Designing an antibody Fv against YuzB

The target is the UPF0349 protein YuzB from Bacillales: MNPMIEFCVSNLAHGSQEARAILEKDPNLDVLEYGCLSYCGTCMESLFALVNGEVVMGETPAELVENIYTFIEENPMF

The starting Fv, numbered sequentially along each chain, is: VH: QVQLVQSGAEVKKPGSSVKVSCKASGGTFNSLITSWVRQAPGQGLEWMGSINPRYGTTNYAQKFQGRVTITADESTSTAYMELSSLRSEDTAVYYCARQYFPFLAHWGQGTLVTVSS VL: DIQMTQSPSSVSASVGDRVTITCRASQGDDYSLNWYQQKPGKAPKLLIYAAKFLKSGVPSRFSGSGSGTDFTLTISSLQPEDFATYYCQQYDNTFTFGQGTKVEIK

The two are predicted to dock like this:
Amino acid sequence: MNPMIEFCVSNLAHGSQEARAILEKDPNLDVLEYGCLSYCGTCMESLFALVNGEVVMGETPAELVENIYTFIEENPMF
Amino acid sequence: QVQLVQSGAEVKKPGSSVKVSCKASGGTFNSLITSWVRQAPGQGLEWMGSINPRYGTTNYAQKFQGRVTITADESTSTAYMELSSLRSEDTAVYYCARQYFPFLAHWGQGTLVTVSS
Amino acid sequence: DIQMTQSPSSVSASVGDRVTITCRASQGDDYSLNWYQQKPGKAPKLLIYAAKFLKSGVPSRFSGSGSGTDFTLTISSLQPEDFATYYCQQYDNTFTFGQGTKVEIK
């Protein structure tokens, strides 16, 4: 089962679009977007995605991508 | 941070095989792909192949197809690269690296394999 | 397979100089073009990924640019610790490295 990466449309507009573009090319990830993920406060403060339901944040698209892969590596899929 | 620690240097004769190990610590081994890259003295980097330990799938560079075998042992968090039918031009430093999709994020320290008669 | 050509093969420059290294890929995908630094006796280190994104901890004097088939790594003000060999790399199911560019400090 692939890790699931979920982006909020509002956060994509805020700046996470480039992180989504990098991650969606990875065939070992399931990358999805939704209109609202109920993280409106987070959406205004930083870039973020949900990784298997957990919030992962970054101040830049690059930092977000790195933090997502680090989270996957440090958190087993059990 | 994940760290990759490789087995020690080896001296081999032509025609033999070598098996280099790469142990991951500080993260989960089977969540990401491990790649192998070698570098002959004074030469550039040459990708050899990879393993996705989650699915057990391997991908080998055409140049090494038939001579290279990459395996993983999930219980010990260790990947292995075995190169057979060694020749003098196989003398190189062999690196393992953790693949964050299209790039190699974390590299092992390298293992020198010397092939000489 | 993708063909990668780096230029120049080597450059000799003074501290403070602007250094530019180019990489031409036989086919383009900006998100799969990466740059590595390697010092003698050490493993390579990722500097830049997806053509333009600095890996965390990399000094801001490094930058990446370009698109399609032509890409550039720039060091805006060369420092003594930047003496190294630099490799571009493209991914298309396999990894292809450029031949490397050695940067020497005068």

All structures and binding outcomes here are predictions from modeled interfaces, not measurements.

Trial 1. Heavy-chain G27I/R98F replaces a CDR-H1 glycine that grazes target E73 and a CDR-H3 arginine that forms a salt bridge with it. Predicted affinity decreases sharply, and the model cannot place the Fv with confidence. Phenylalanine offers the carboxylate no charge partner, a likely cost, though isoleucine may also strain the loop.

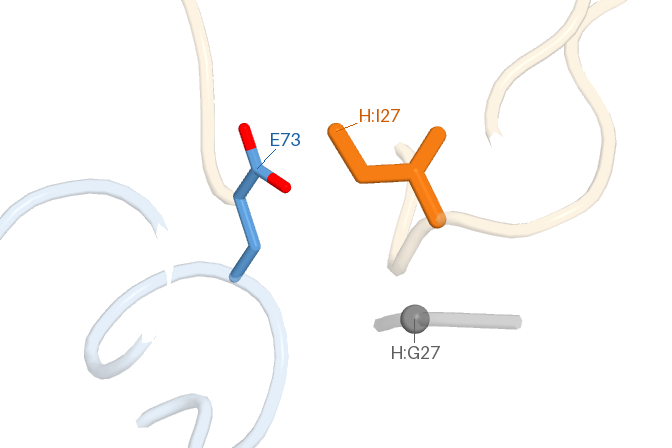
Heavy-chain G27I beside target E73, with the old side chain gray, the new one orange and target residues blue. In every panel, a dashed line is a polar contact in that particular model; the discussion ignores those that don't recur across predictions.

Trial 2. Heavy-chain Y55T removes a CDR-H2 hydrogen bond to target N2, while light-chain F53Y alters a CDR-L2 ring lying against target E18, I22 and A62. The pair is predicted to be neutral, so the parent stays. Heavy-chain T55 has no stable contact. Light-chain Y53 hydrogen-bonds to target E18 but leaves I22, and light-chain K55 gains a salt bridge to target E66 as light-chain Y49 stops packing there. Gains and losses may simply cancel.

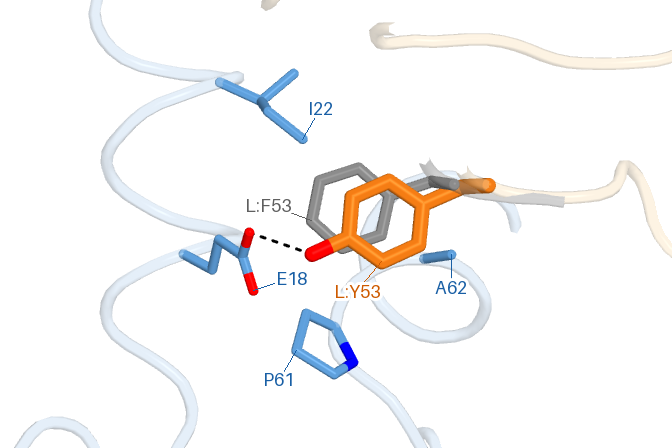
Light-chain F53Y with target E18, I22, P61 and A62.

Trial 3. Light-chain K52R/S56R changes two CDR-L2 residues: the lysine pairs with target E18, and the serine hydrogen-bonds to target E66 through backbone and side chain. Predicted affinity is essentially unchanged. Light-chain R52 keeps the salt bridge, while R56 keeps the backbone bond and trades the side-chain bond for packing on target E66 and a bond to N67. These look like roughly equivalent exchanges, and neither is retained.

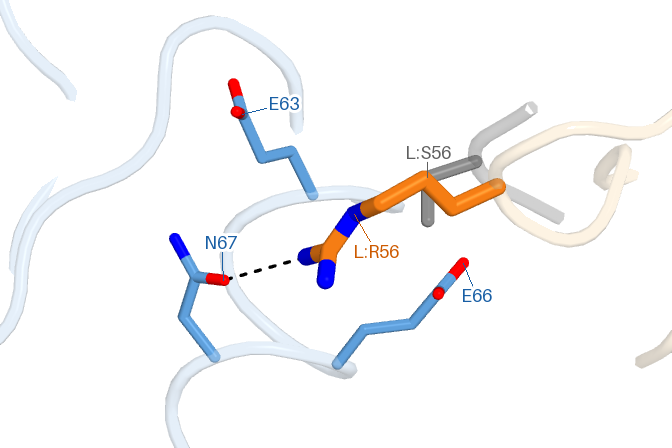
Light-chain S56R with target E63, E66 and N67.

Trial 4. Heavy-chain S31G/L32W acts on CDR-H1, where both residues rest on target I72 and the leucine also meets E73. The calculation disfavors it. Glycine loses its contact, tryptophan lies on target Y69 and I72 rather than E73, and heavy-chain T28 loses its backbone-to-backbone bond with E73. The bulky indole may displace the loop from the helix, although glycine's flexibility could contribute.

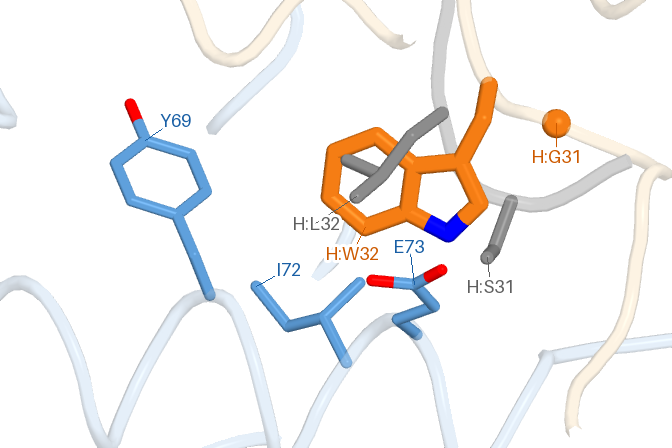
Heavy-chain L32W and S31G with target Y69, I72 and E73.

Trial 5. Heavy-chain R98Y/Y100E replaces the arginine paired with target E73 and a CDR-H3 tyrosine that packs on target Y69 and hydrogen-bonds to E73. This is a much poorer predicted binder, with no reliable pose. Removing a positive charge and adding a negative one near an acidic helix probably creates repulsion, and the ring against Y69 is gone too.

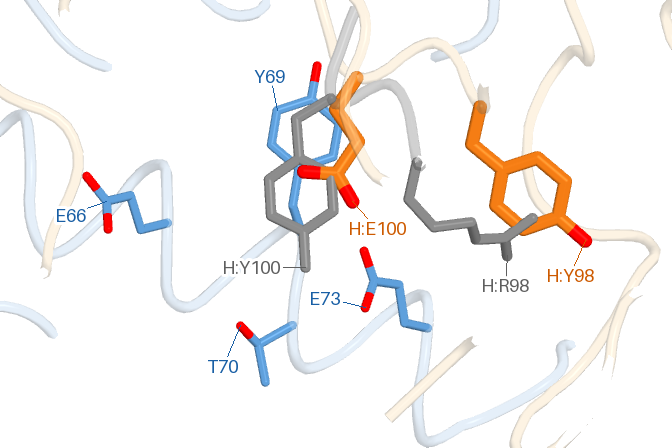
Heavy-chain Y100E and R98Y with target E66, Y69, T70 and E73.

Trial 6. Heavy-chain S31V comes with light-chain Y31V. The serine touches target I72, and the CDR-L1 tyrosine covers target A21, I22 and K25. The calculation is indifferent, and the parent stands. The heavy-chain valine adds target P3, while the light-chain valine keeps I22 and K25 but loses A21. A light-chain ring seems dispensable here, unless one replacement masks the other.

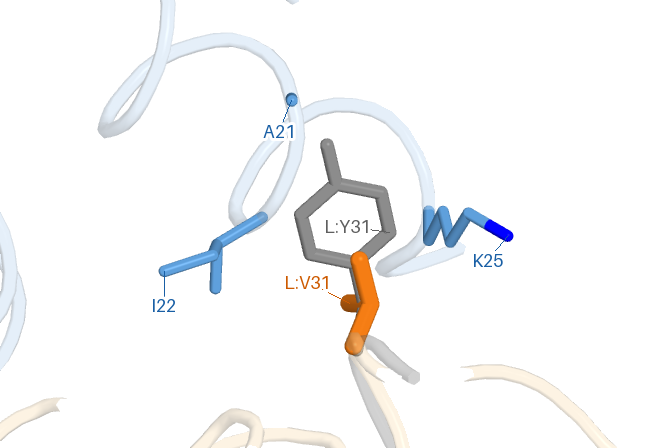
Light-chain Y31V with target A21, I22 and K25.

Trial 7. Heavy-chain S31N changes the serine on target I72, and light-chain K52D reverses the charge paired with target E18. Predicted affinity increases, and this becomes the parent. Heavy-chain N31 hydrogen-bonds to the backbone of target I72 and N75 and packs on I72 and M77. Heavy-chain T28 gains a bond to the N75 backbone while leaving P76, heavy-chain H106 bonds to target E73, and light-chain F53 reaches target P61. Light-chain D52 has no lasting contact. An amide suits the exposed backbone at a helix end and plausibly explains the gain, though the replacements are not tested separately.

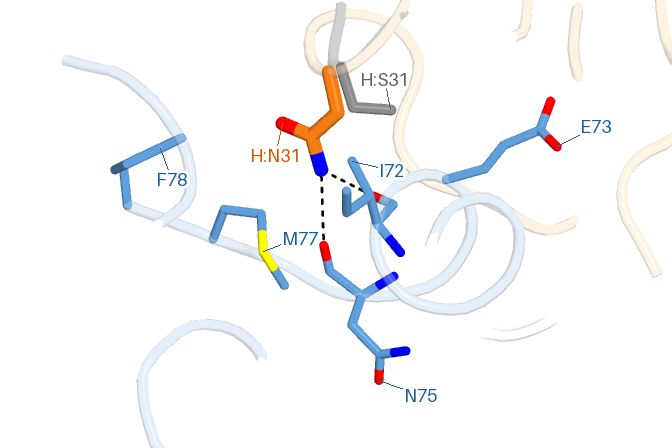
Heavy-chain S31N with target I72, E73, N75, M77 and F78.

Trial 8. Heavy-chain T28K/F101M replaces the threonine bonded to the backbone of target E73 and N75, and the CDR-H3 phenylalanine lying across target K25, D26 and P27. The calculation strongly disfavors the pair and finds no convincing pose. Flexible methionine may be a poor substitute for a flat ring, and lysine cannot readily mimic threonine's short hydroxyl.

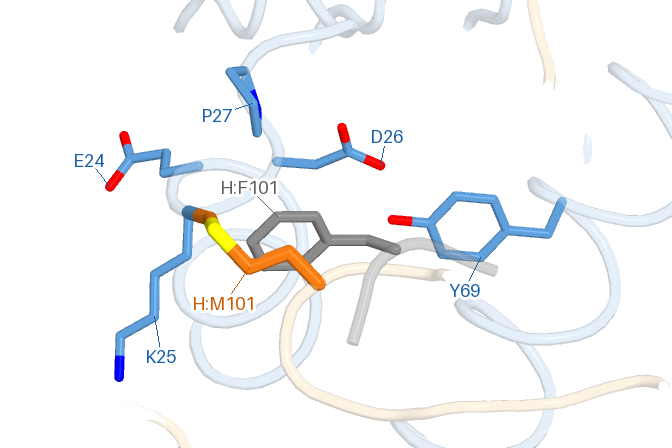
Heavy-chain F101M with target E24, K25, D26, P27 and Y69.

Trial 9. Heavy-chain L32M/F101H changes the leucine on target I72 and E73 and the phenylalanine on target K25 through P27. It is predicted to be highly deleterious, and the binding mode becomes uncertain. Histidine keeps a ring but is smaller and more polar, so it may pack less well. The methionine could share the blame.

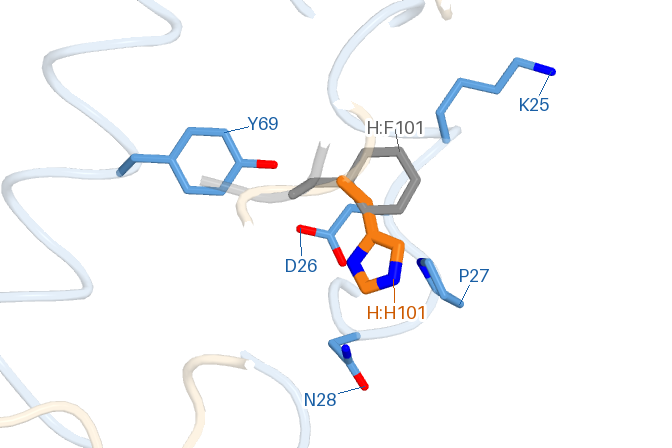
Heavy-chain F101H with target K25, D26, P27, N28 and Y69.

Trial 10. Heavy-chain T28S/N52F trims the threonine bonded to target E73 and N75 and enlarges a CDR-H2 asparagine that only brushes target N28. The result is a poorer predicted binder. Heavy-chain F52 packs on N28, while S28 keeps the E73 backbone bond but loses the one to N75. Threonine's methyl may help orient its hydroxyl, and the new packing does not appear to compensate.

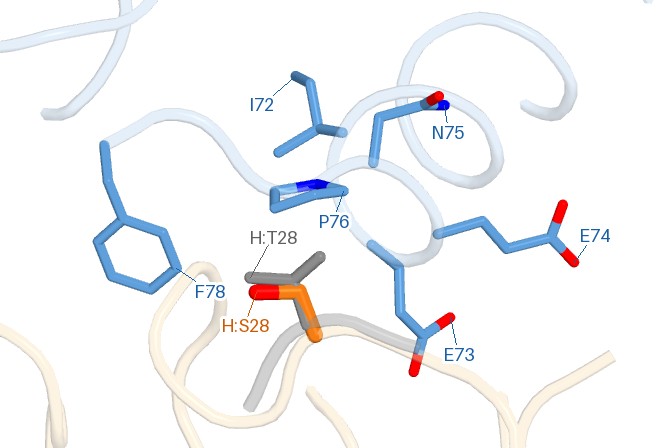
Heavy-chain T28S with target I72, E73, E74, N75, P76 and F78.

Trial 11. Heavy-chain L32Y/H106N replaces the leucine against target I72 and E73 and the CDR-H3 histidine hydrogen-bonded to E73. Predicted affinity decreases steeply, leaving no trustworthy pose. Like tryptophan earlier, tyrosine may fit the leucine's space badly, and asparagine may fail to reach the glutamate.

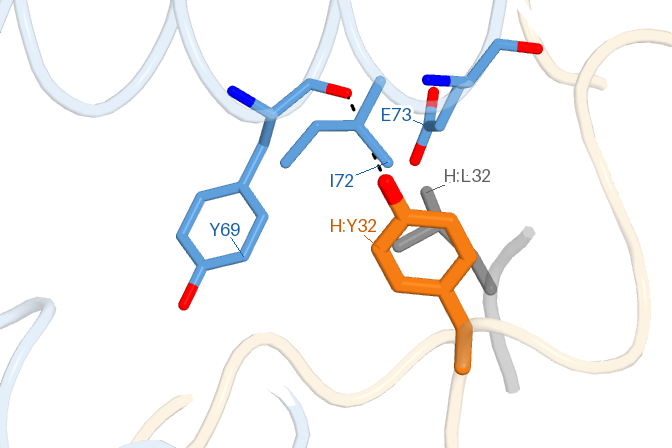
Heavy-chain L32Y with target Y69, I72 and E73.

Trial 12. Heavy-chain Y55K replaces a tyrosine that in this parent bonds to the backbone of target M1, and light-chain S56T adds a methyl to the serine bonded to target E66. The calculation favors the pair, and both are carried forward. Heavy-chain K55 hydrogen-bonds to target N2 and N28. Light-chain T56 keeps the serine's bonds and adds packing on target E63 and E66. Light-chain Y49 also bonds to E66, and heavy-chain T28 regains target P76. Either the lysine's reach or the threonine's snugger fit could account for the gain.

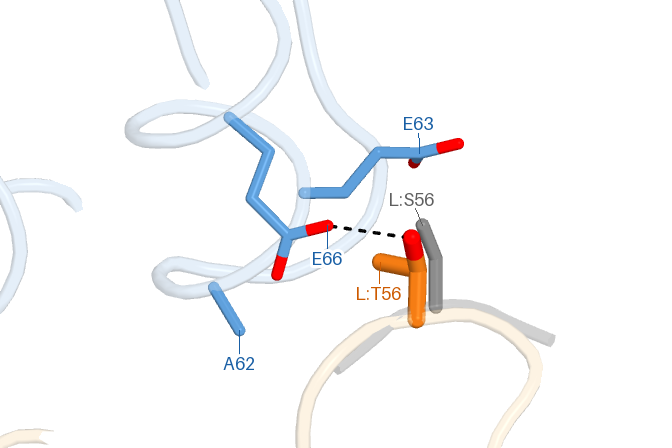
Light-chain S56T with target A62, E63 and E66.

Trial 13. Heavy-chain R98K alters the salt bridge to target E73, and light-chain T56N alters the residue holding target E63 and E66. The combination is predicted to be deleterious. Light-chain N56 reproduces the threonine's contacts, although light-chain Y49 loses its bond to E66. Heavy-chain K98 hardly reaches E73, making it the likelier cause: charge alone seems insufficient without arginine's length and broad guanidinium group.

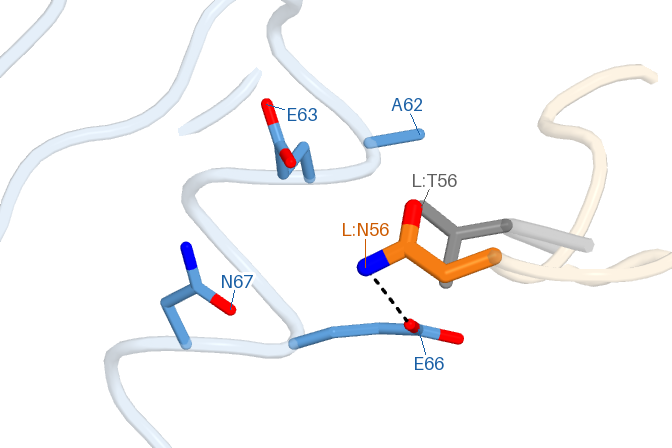
Light-chain T56N with target A62, E63, E66 and N67.

Trial 14. Heavy-chain G26R/F101I changes a CDR-H1 glycine at the fringe of target E74 and the phenylalanine on target K25 through P27. This is a far poorer predicted binder. The arginine finds no steady partner, and the isoleucine bonds through its backbone to target Y69 but loses K25. Heavy-chain T28 and H106 each lose a bond to target E73. A short, branched side chain probably covers the phenylalanine's patch poorly, though the arginine may also disturb CDR-H1.

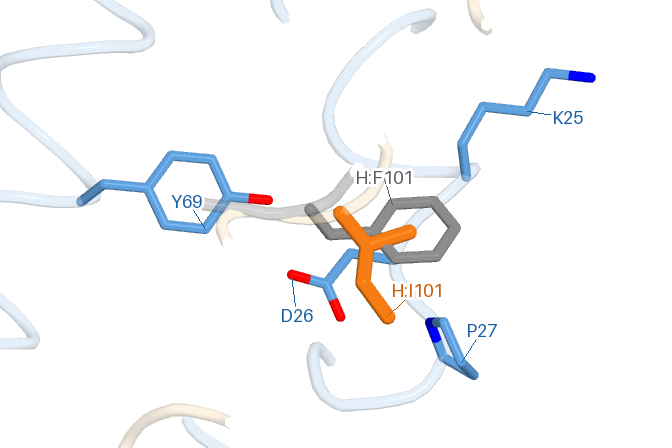
Heavy-chain F101I with target K25, D26, P27 and Y69.

Trial 15. Heavy-chain F101E again replaces the ring on target K25 through P27, alongside light-chain K55T at a CDR-L2 lysine in marginal contact with target E66. The design is heavily disfavored by the calculation, which settles on no clear pose. Glutamate might have paired with target K25, but it probably sacrifices hydrophobic packing and brings negative charge near D26. Losing the lysine near E66 may add to the cost.

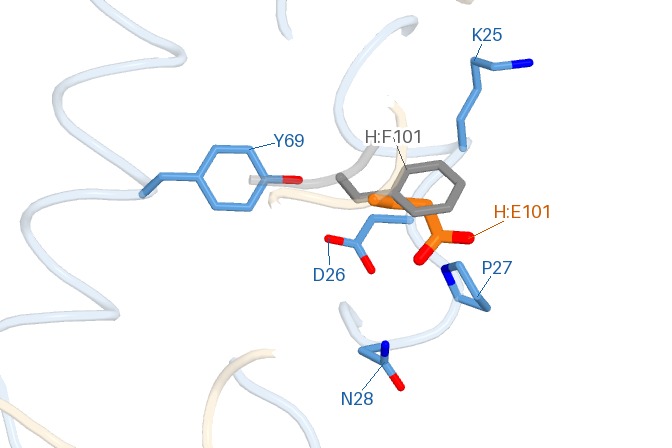
Heavy-chain F101E with target K25, D26, P27, N28 and Y69.

Trial 16. Heavy-chain G26H/Y100F changes the glycine skirting target E74 and removes the hydroxyl from the tyrosine that packs on target Y69 and bonds to E73. This is a better predicted binder and becomes the parent. Heavy-chain H26 still scarcely meets E74, and F100 keeps the Y69 packing without the hydrogen bond. Heavy-chain T28 also loses a bond to the E73 backbone. The contacts do not explain the gain, but they suggest the ring matters more than its hydroxyl.

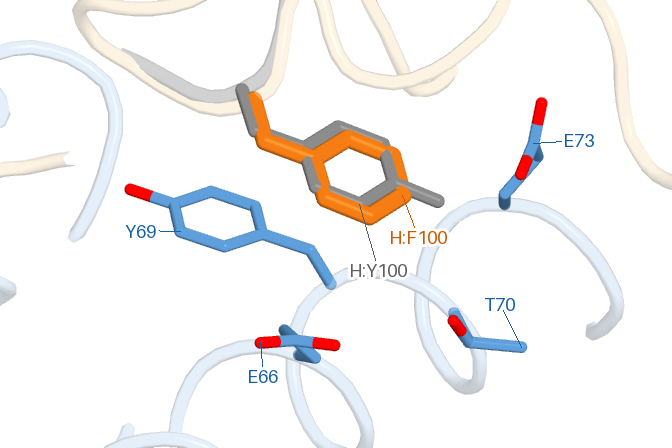
Heavy-chain Y100F with target E66, Y69, T70 and E73.

Trial 17. Heavy-chain N31Y/F101L replaces the asparagine bonded to the backbone of target I72 and N75 and the phenylalanine on target K25 through P27. Predicted affinity decreases markedly. Leucine touches the same residues as the ring did, while tyrosine packs on target P3, I72 and M77 without the amide's bonds. Heavy-chain T28 loses its bond to N75, and heavy-chain R54 shifts from target F78 to M1. A salt bridge from light-chain D29 to target K25 does not rescue the design. The lost backbone bonds are a plausible cause, perhaps compounded by leucine's smaller surface.

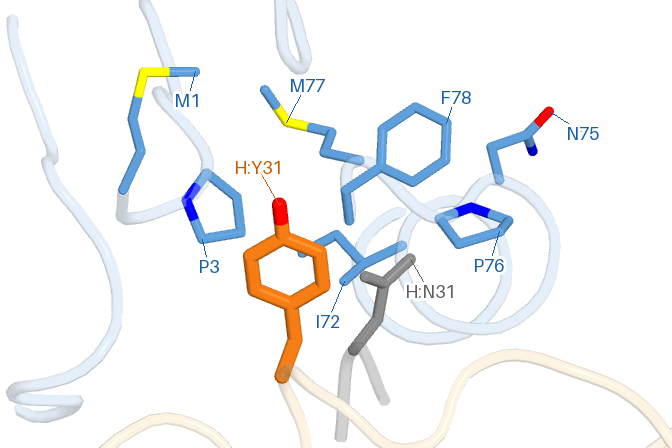
Heavy-chain N31Y with target M1, P3, I72, N75, P76, M77 and F78.

Trial 18. Heavy-chain N31S/F101W restores the original serine in place of the asparagine on target I72, N75 and M77, and enlarges the ring on target K25 through P27. The calculation prefers the parent. Tryptophan keeps the ring's contacts, and light-chain D29 again pairs with K25. Serine holds I72 but reaches neither N75 nor M77, and heavy-chain T28 also lets go of N75. This supports a role for the asparagine, though the indole may carry its own penalty.

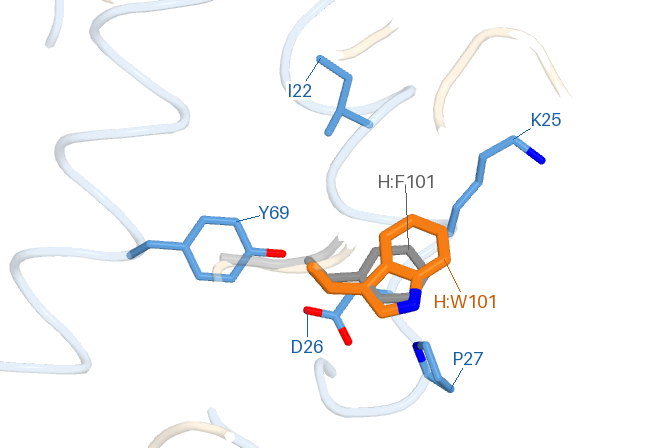
Heavy-chain F101W with target I22, K25, D26, P27 and Y69.

The best design comes from trial 16 and carries heavy-chain G26H/S31N/Y55K/Y100F and light-chain K52D/S56T. It is a far better predicted binder than the starting Fv, with a confidently modeled interface.

Its sequence is: VH: QVQLVQSGAEVKKPGSSVKVSCKASHGTFNNLITSWVRQAPGQGLEWMGSINPRKGTTNYAQKFQGRVTITADESTSTAYMELSSLRSEDTAVYYCARQFFPFLAHWGQGTLVTVSS VL: DIQMTQSPSSVSASVGDRVTITCRASQGDDYSLNWYQQKPGKAPKLLIYAADFLKTGVPSRFSGSGSGTDFTLTISSLQPEDFATYYCQQYDNTFTFGQGTKVEIK

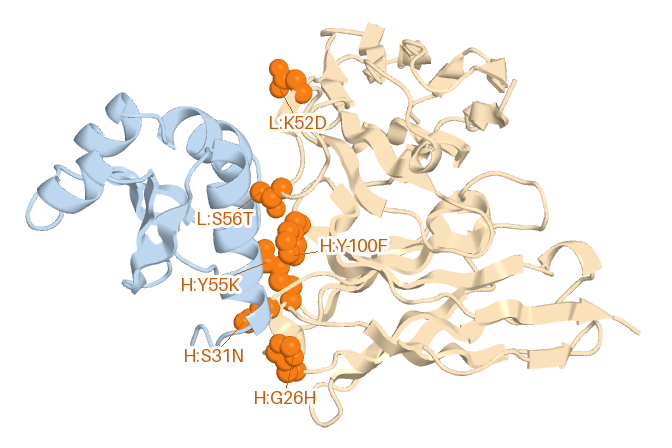
The whole final complex, with the target pale blue, the binder pale orange and side chains that differ from the start as orange spheres.

Every trial pairs two replacements, so preferences at single positions remain inferences. The predictions favor a firm hold on the target helix ending around E73 and on the loop beyond it. Heavy-chain R98 supplies the salt bridge to E73, supported by H106, and designs with lysine or an aromatic at position 98 all fare worse. Heavy-chain T28 and N31 offer short polar side chains to the target backbone around I72 and N75. Hydrophobic packing comes from heavy-chain L32 on target I72, F100 on Y69, and F101 across K25 through P27. No design replacing L32 or F101 matches its parent, although tryptophan accompanies the mildest loss at 101.

On the light chain, the predictions favor T56 and framework Y49 around target E66, with F53 against target E18, I22, P61 and A62. They tolerate losing the salt bridge to E18 and the ring at light-chain position 31, while heavy-chain K55 adds a polar contact with target N28. They argue against bulky aromatics at heavy-chain 31 or 32, acidic residues at heavy-chain 100 or 101, and any replacement that loosens the hold on target E73 and N75 without a compensating gain.